# A nanobody interface on reductive dehalogenase subunit A

The target is bacterial reductive dehalogenase subunit A, possibly a single domain of it: MTVTRFQDFPLADRDREWDGDSAEQRVRKWAGAEDEPNAAYRDAHVWYDGEKPENFTSYKLLFADVIGGELKAVPRAVMAAGNVMQGGRGGVDLPPGDIDRVKNHLARYYQKMGETAPWDR

The starting binder is a 117-residue nanobody: QVQLQESGGGLVEAGGSLRLSCLGSGLISSLLIMGWFRQAPGKEREFVASIFIDTGITNYADSVKGRFTISRDNAKNTVYLQMSSLKPEDTAVYYCAGLDEKNTEVWGQGTQVTVSS

This is the structural model for those sequences.
């Protein structure tokens, strides 16, 4: 797994409902990635399997949606991902160096939302 | 979409044990991770334990380490929480939750666990 770089996407409204299936379809179309994944599609996820970058199933923890034609980080999606990273110290299926980078990536969006990530509380 | 149903809650004496079950209506193998959360009256919901469905790697809150064990049985489409050495502080509604690979959450309705002293 490889952690994607933080891109500082604008935030969607805090109360926007999150549906990963619908968001993925909009992101796929927006990115021009309907036939195969590309960098724009990858950037909407927290991590991906760098050994199989051509497979859509290699991309995990989608956190962004296309709203008004613009890619935005969705607060509820960020918090959904943050919940599963709690308590994770080598207990998640990531290389040890990637665990800290995933947490740092998510924590920057928590800070943008005016929140503290669960592992920093 | 998978739907989750908890069972196994109840009243137990301190020091006792309970096993919670979380049954999926669709295949839990379609989920990335499943876990248990709990909420005591007047408190925020807190993480208890999680398990990655494919690998079986587990994570626990510090407050339950050594006392609680999460496991899965993909053939029965079920995740379990074995609770032992229960304390009154463990009293809460326990929620099963899952997250798919597209980061969509699914939650059960909760099951009450009450630990009497």
């Amino acid at each position: 797994m490889t952690v994607t770089r933080f891109q500082d996407f604008p935030l969607a409204d805090r109360d926007r409902e999150w549906d990963g299936d619908s968001a993925e379809q909009r992101v796929r179309k927006w990115a021009g990635a309907e036939d195969e994944p590309n960098a724009a599609y990858r950037d909407a996820h927290v991590w991906y399997d760098g050994e199989k970058p051509e497979n859509f199933t290699s991309y995990k923890l989608l956190f962004a949606d296309v709203i008004g034609g613009e890619l935005k980080a969705v607060p509820r999606a960020v918090m959904a991902a943050g919940n599963v990273m709690q308590g994770g110290r080598g207990g998640v299926d990531l290389p040890p160096g990637d665990i800290d980078r995933v947490k740092n990536h998510l924590a920057r969006y928590y800070q943008k939302m005016g929140e503290t990530a669960p592992w920093d509380r | 979409q998978v739907q989750l149903q908890e069972s196994g809650g109840g009243l137990v004496e301190a020091g006792g044990s309970l096993r919670l079950s979380c049954l999926g209506s669709g295949l839990i193998s379609s989920l990335l991770i499943m876990g248990w959360f709990r909420q005591a009256p007047g408190k925020e919901r807190e993480f208890v334990a999680s398990i990655f469905i494919d690998t079986g790697i587990t994570n626990y809150a510090d407050s339950v380490k050594g006392r609680f064990t999460i496991s899965r049985d993909n053939a029965k489409n079920t995740v379990y929480l074995q609770m032992s050495s229960l304390k009154p502080e463990d009293t809460a509604v326990y929620y099963c939750a899952g997250l798919d690979e597209k980061n969509t959450e699914v939650w059960g309705q909760g099951t009450q666990v009450t630990v009497s002293s």

The site includes the target's Trp18 to Arg28 region, a loop around Lys60 and Leu62, and a helix from Ala77 to Gln86 that leads into a glycine-rich loop. The binder's CDR3 meets all three, while CDR1, CDR2 and some framework residues lie along the helix and the loop beyond. Numbering is sequential along each chain, with no antibody scheme.

All structures and binding outcomes here are predictions from a modeled interface, not measurements. Each candidate is compared with its parent, the best design so far.

## The CDR3 contact with Gly20

The first candidate changes binder Thr104 to Asn. The threonine hydrogen-bonds to the backbone of target Gly20.

The result is a large predicted gain, and this candidate becomes the parent. Asparagine keeps the same bond, so the local contacts do not explain the improvement. Elsewhere, binder Phe52 reaches target Trp47 and binder Tyr60 forms a backbone hydrogen bond with target Gly88, which suggests that the nanobody settles a little differently.

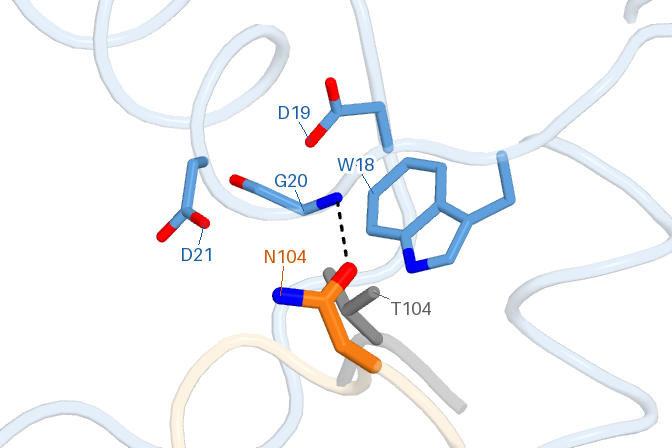
Thr104 to Asn beside target Trp18, Gly20 and Asp21, with the old side chain gray, the new one orange and the target blue. Dashes in these pictures mark polar contacts in a single prediction; a bond that most other predictions lack is treated as absent in the text.

## Around the target helix

The next candidate combines Ile33 to Asp in CDR1 with Ile57 to Arg in CDR2. These isoleucines rest against target Val84 and Leu94, respectively.

It is predicted to bind much worse. The binder shifts, and Asp33 leaves Val84 for target Gly91. Arg57 forms a salt bridge with target Asp93 but also approaches the like-charged Arg89. Trading hydrophobic contacts for charges is probably costly, though neither substitution can be blamed alone.

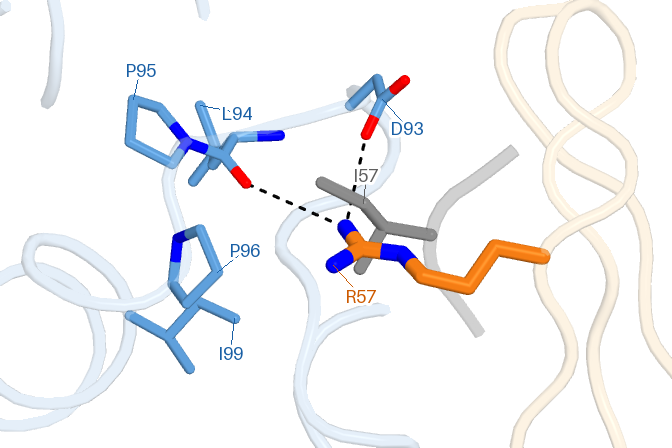
Ile57 to Arg near target Asp93, Leu94 and Pro95.

Another pairing is Ile33 to Tyr with Glu101 to Tyr. In the parent, Ile33 touches target Val84, and Glu101 lies against target Lys60 and forms a salt bridge with it.

This candidate is a poorer predicted binder. Tyr33 still meets Val84, but Tyr101 finds no stable partner and the nanobody moves on the target. Either the bulk of the rings or the lost contact with Lys60 could be responsible.

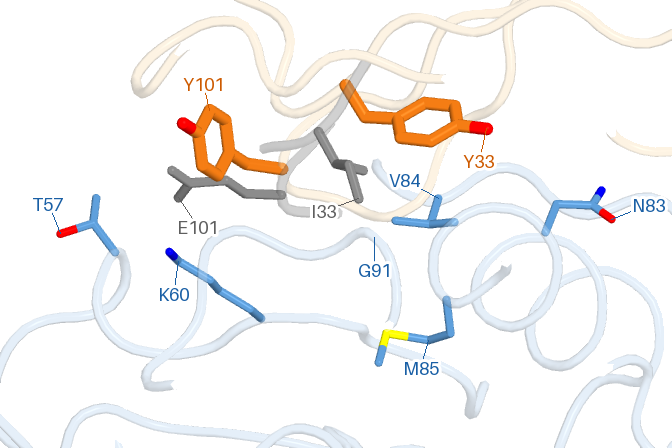
Ile33 to Tyr and Glu101 to Tyr, with target Lys60, Val84 and Met85.

## CDR3 between Trp18, Glu24 and Leu62

Lys102 to Arg comes together with Asn103 to Ser. The lysine lies along target Gly20, Asp21 and Glu24, pairing its charge with Asp21. The asparagine touches target Trp18 and hydrogen-bonds to it and to the backbones of Leu62 and Ala77.

The combination is predicted to be advantageous and is carried forward. Arg102 forms salt bridges with both Asp21 and Glu24 and a backbone hydrogen bond to Trp18, despite lying near target Arg28. Ser103 retains the Trp18 and Leu62 bonds. Arginine's broad guanidinium group plausibly suits the neighboring carboxylates, but the gain belongs to the pair.

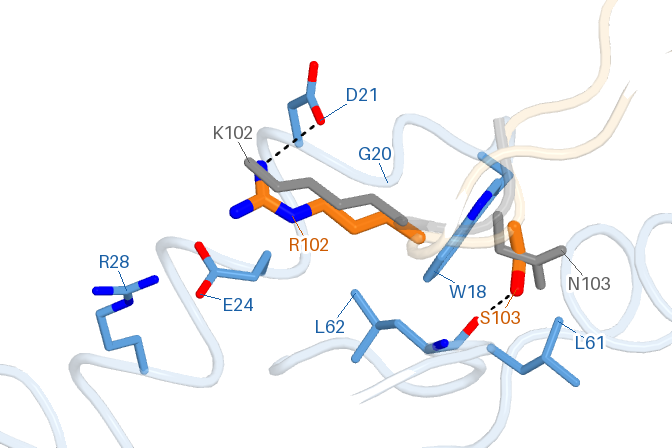
Lys102 to Arg and Asn103 to Ser among target Trp18, Asp21, Glu24, Arg28 and Leu62.

Binder Ser103 to Leu replaces the small polar residue that bonds to target Trp18 and Leu62.

The predicted loss is large. Leucine sits against target Ala80 and Ala81 without those bonds, and the binder is displaced, with Ile33, Phe37 and Phe47 losing contacts on the helix. The space beside Trp18 seems ill suited to a bulky nonpolar group.

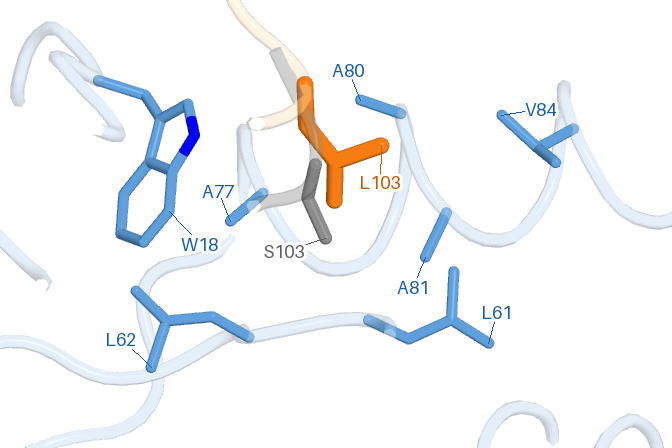
Ser103 to Leu with target Trp18, Leu62, Ala80 and Ala81.

Next door, Asn104 to Ser shortens the residue that hydrogen-bonds to the backbone of target Gly20.

This candidate is predicted to bind worse. Serine preserves the bond, but binder Arg102 no longer packs against target Asp21. Since threonine, serine and asparagine can all reach Gly20, asparagine's advantage may lie in how it shapes the loop.

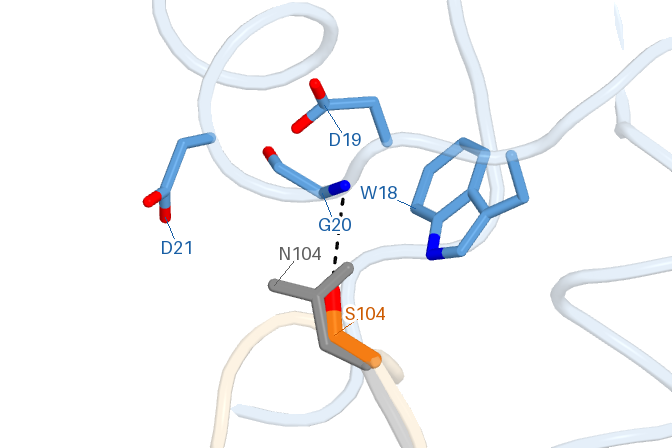
Asn104 to Ser next to target Asp19, Gly20 and Asp21.

The following candidate carries Asn59 to Lys and Arg102 to Gln. Binder Asn59 touches target Gly87, Gly88 and Leu94, while Arg102 pairs with Asp21 and Glu24.

Together they are predicted to be highly damaging. Gln102 keeps the backbone bond to Trp18 but, being neutral, makes no salt bridges. Lys59 lies against target Arg89 and near target Lys103, both positive. Lost attraction and added repulsion may each contribute.

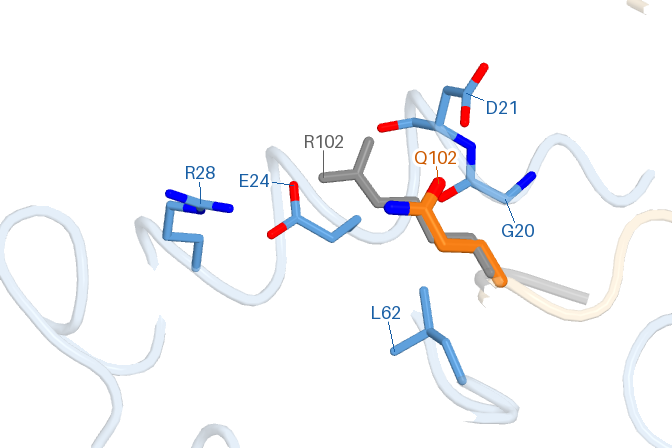
Arg102 to Gln facing target Asp21, Glu24 and Arg28.

Arg102 to Asp, made alone, reverses the charge that pairs with target Asp21 and Glu24.

The candidate is a far poorer predicted binder. The backbone bond to Trp18 survives, but the salt bridges are gone and the new carboxylate lies close to Asp21. This supports the inference that the patch favors a positive partner, even with Arg28 nearby.

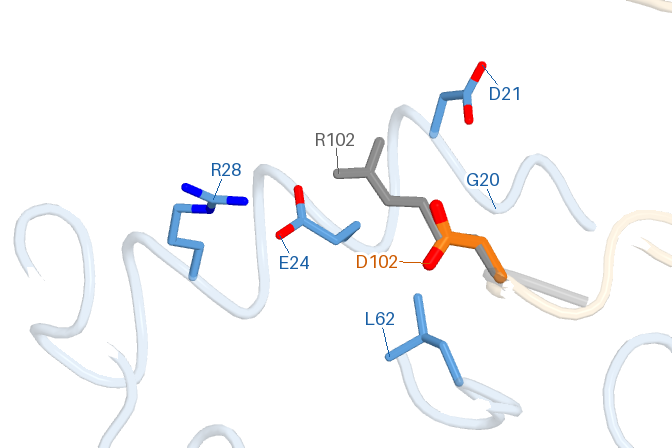
Arg102 to Asp with target Gly20, Asp21, Glu24 and Leu62.

## The helix and the loop beyond it

In CDR2, Phe52 to Ile replaces a ring that now rests on target Met85, Leu94 and Ile99.

The outcome is a predicted loss. Isoleucine touches only target Gly91. Although it too is hydrophobic, it probably lacks the reach and broad face needed to cover this nonpolar cluster.

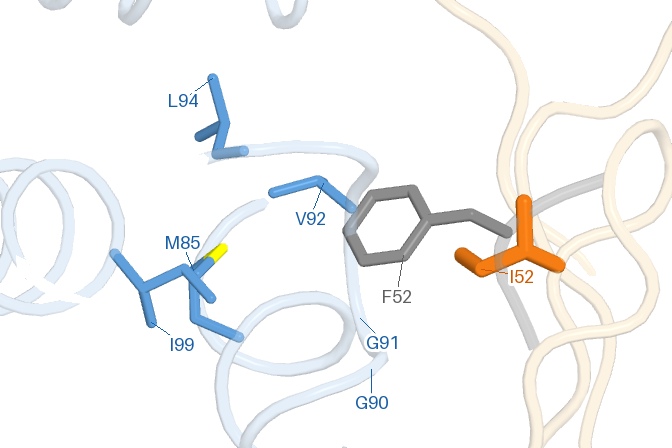
Phe52 to Ile near target Met85, Gly91, Leu94 and Ile99.

Binder Glu105 to Ser removes a charged side chain that lies against target Ala80.

The substitution is predicted to be tolerated, with about the same binding, and the parent is retained. Serine also touches Ala80, and nearby packing on the helix rearranges with both gains and losses. The carboxylate appears to add little here.

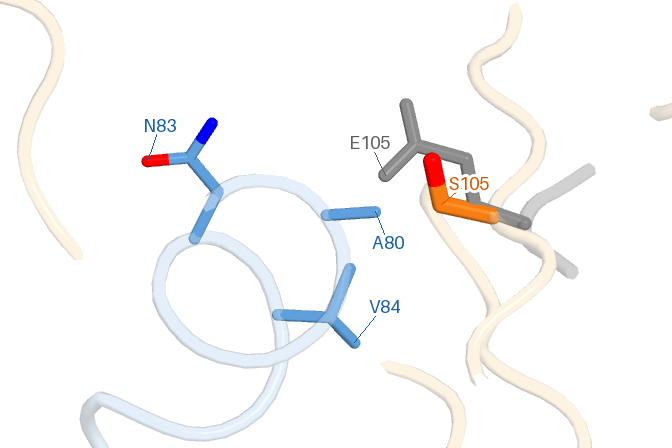
Glu105 to Ser beside target Ala80, Asn83 and Val84.

Ile57 to Arg returns, this time with Asn104 to Thr. In the parent, Ile57 contacts target Leu94 and Asn104 bonds to the backbone of target Gly20.

The pair is predicted to bind much worse. Arg57 exchanges the Leu94 contact for a hydrogen bond to the backbone of target Val92, and Thr104 only grazes Trp18 and Gly20. Undoing the earlier gain at 104 could explain much of this, so arginine's own effect remains uncertain.

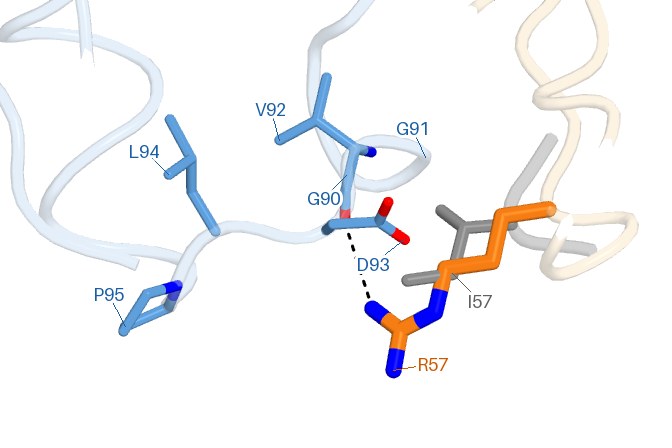
Ile57 to Arg with target Val92, Asp93 and Leu94.

## CDR3 beside Trp18 and Ala80

Ser103 to Arg puts a long, charged side chain where serine nestles against target Trp18 and bonds to the Leu62 backbone.

This is predicted to be severely damaging. The model finds no reliable placement for the binder, so new contacts cannot be described. Crowding is a reasonable guess, consistent with the leucine result.

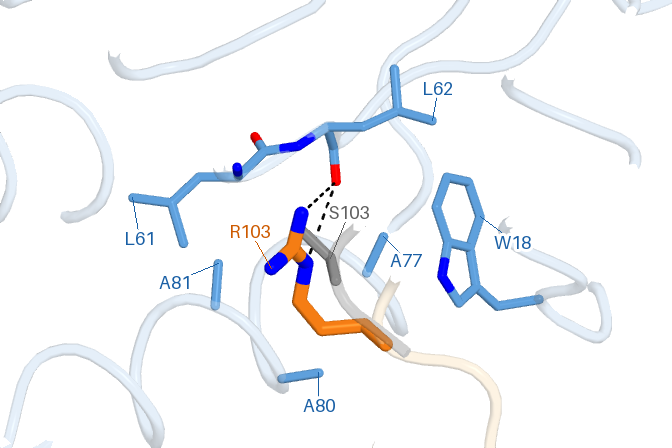
Ser103 to Arg with target Trp18, Leu62 and Ala77.

Leu99 to Ile is then paired with Ser103 to Gly. Binder Leu99 covers target Ala80, Ala81 and Val84, while Ser103 links to Trp18 and Leu62.

The predicted loss is large, and again no dependable binding arrangement emerges. Isoleucine branches closer to the backbone and may fit the helix poorly, while glycine removes a hydroxyl and may loosen the loop. These effects cannot be separated.

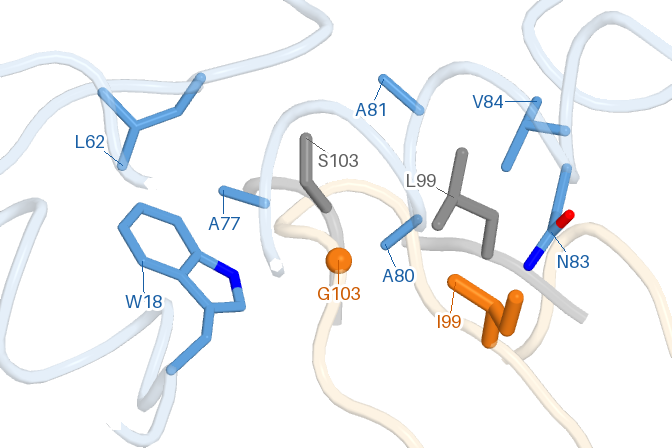
Leu99 to Ile and Ser103 to Gly with target Trp18, Leu62, Ala80 and Val84.

## CDR2 near Gly87 and Asp93

Binder Thr58 to Ile alters a residue that only brushes target Asp93 and Leu94.

The candidate is predicted to bind worse. Ile58 makes no persistent contact with the target, and so small a change in contacts does not readily explain the loss.

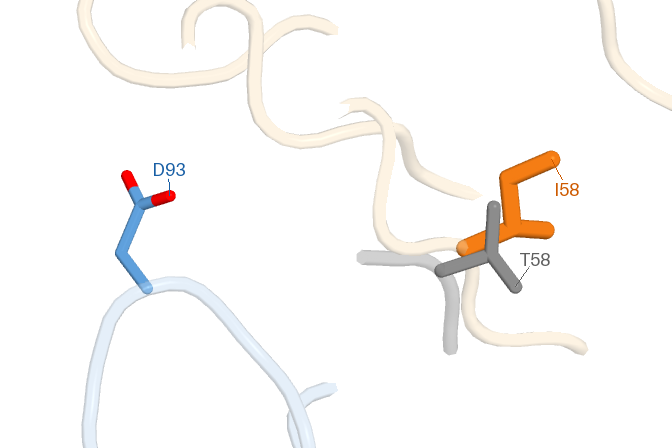
Thr58 to Ile near target Asp93.

Binder Asn59 to Trp places a large ring where asparagine meets target Gly87, Gly88 and Leu94.

Predicted binding is essentially unchanged, so the parent stays. Tryptophan keeps Gly87 and reaches target Met85 and Ile99, but gives up Gly88 and Leu94. There is evidently room for it, and the new packing may simply offset the old.

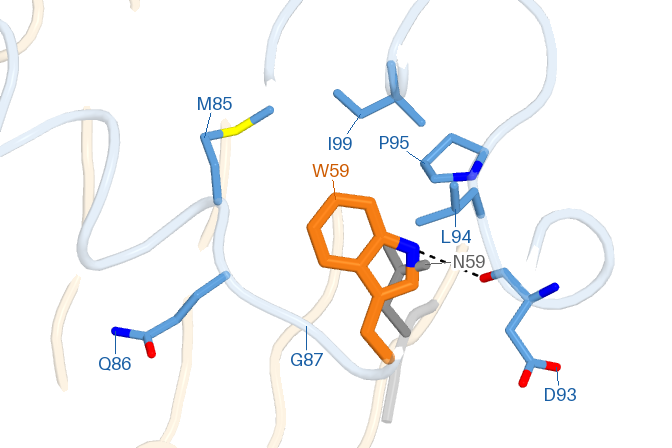
Asn59 to Trp with target Met85, Gly87, Leu94 and Ile99.

## CDR3 along the Lys60 loop

Binder Glu101 to Pro replaces a residue that lies against target Lys60, forms a salt bridge with it, and shares a backbone hydrogen bond with Leu61.

This candidate is a better predicted binder and is kept. The salt bridge disappears, but proline still touches Lys60, and the backbone bonding now extends to Leu62. Binder Leu32 also gains contact with target Trp47. Proline restricts backbone rotation and may hold CDR3 in a shape that matches this loop, an advantage tyrosine would not offer.

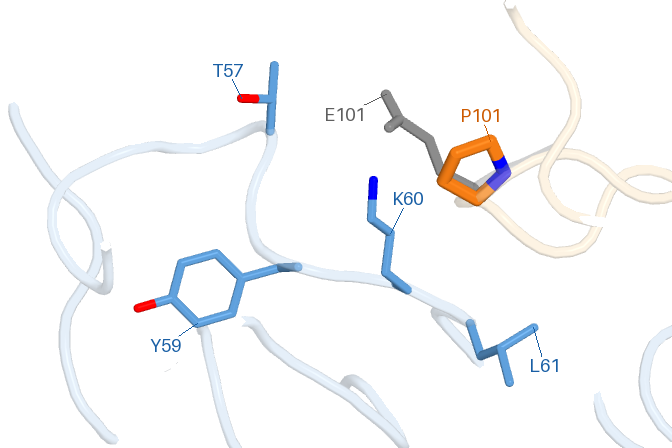
Glu101 to Pro beside target Tyr59, Lys60 and Leu61.

## What this target wants

The best design carries Glu101 to Pro, Lys102 to Arg, Asn103 to Ser and Thr104 to Asn. It is predicted to bind far better than the starting nanobody, although its modeled interface is only moderately confident.

Final sequence: QVQLQESGGGLVEAGGSLRLSCLGSGLISSLLIMGWFRQAPGKEREFVASIFIDTGITNYADSVKGRFTISRDNAKNTVYLQMSSLKPEDTAVYYCAGLDPRSNEVWGQGTQVTVSS

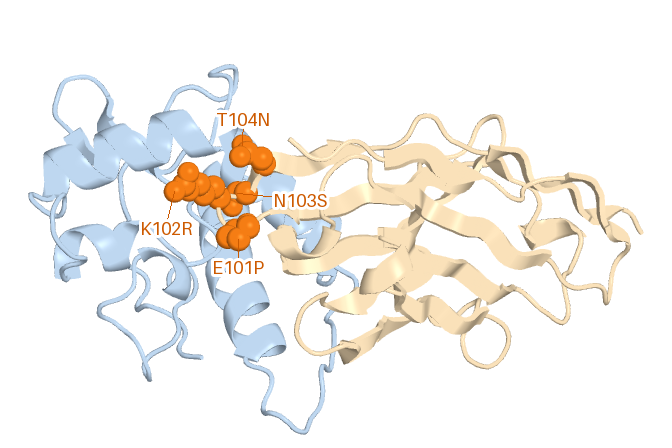
The final complex, with the target pale blue, the binder pale orange and the side chains that differ from the start as orange spheres.

The predictions favor a CDR3 closely fitted to the target's backbone. They favor proline at binder 101, where a salt bridge to target Lys60 is dispensable, and a long positive side chain at 102 facing target Asp21 and Glu24. Position 103 suits a small polar residue beside target Trp18 and Leu62, and 104 prefers asparagine to threonine or serine.

Hydrophobic packing supports this loop. Binder Phe52 covers target Met85 and Ile99 better than isoleucine does. Binder Ile33 and Leu99 on the target helix, along with Ile57, are worth retaining, though their replacements appear only in pairs. Binder 59 accepts tryptophan and 105 accepts serine, without predicted benefit.

The predictions argue against a negative charge at binder 102, bulk at 103 and isoleucine at 58. More tentatively, they discourage new positive charges in CDR2 near target Arg89.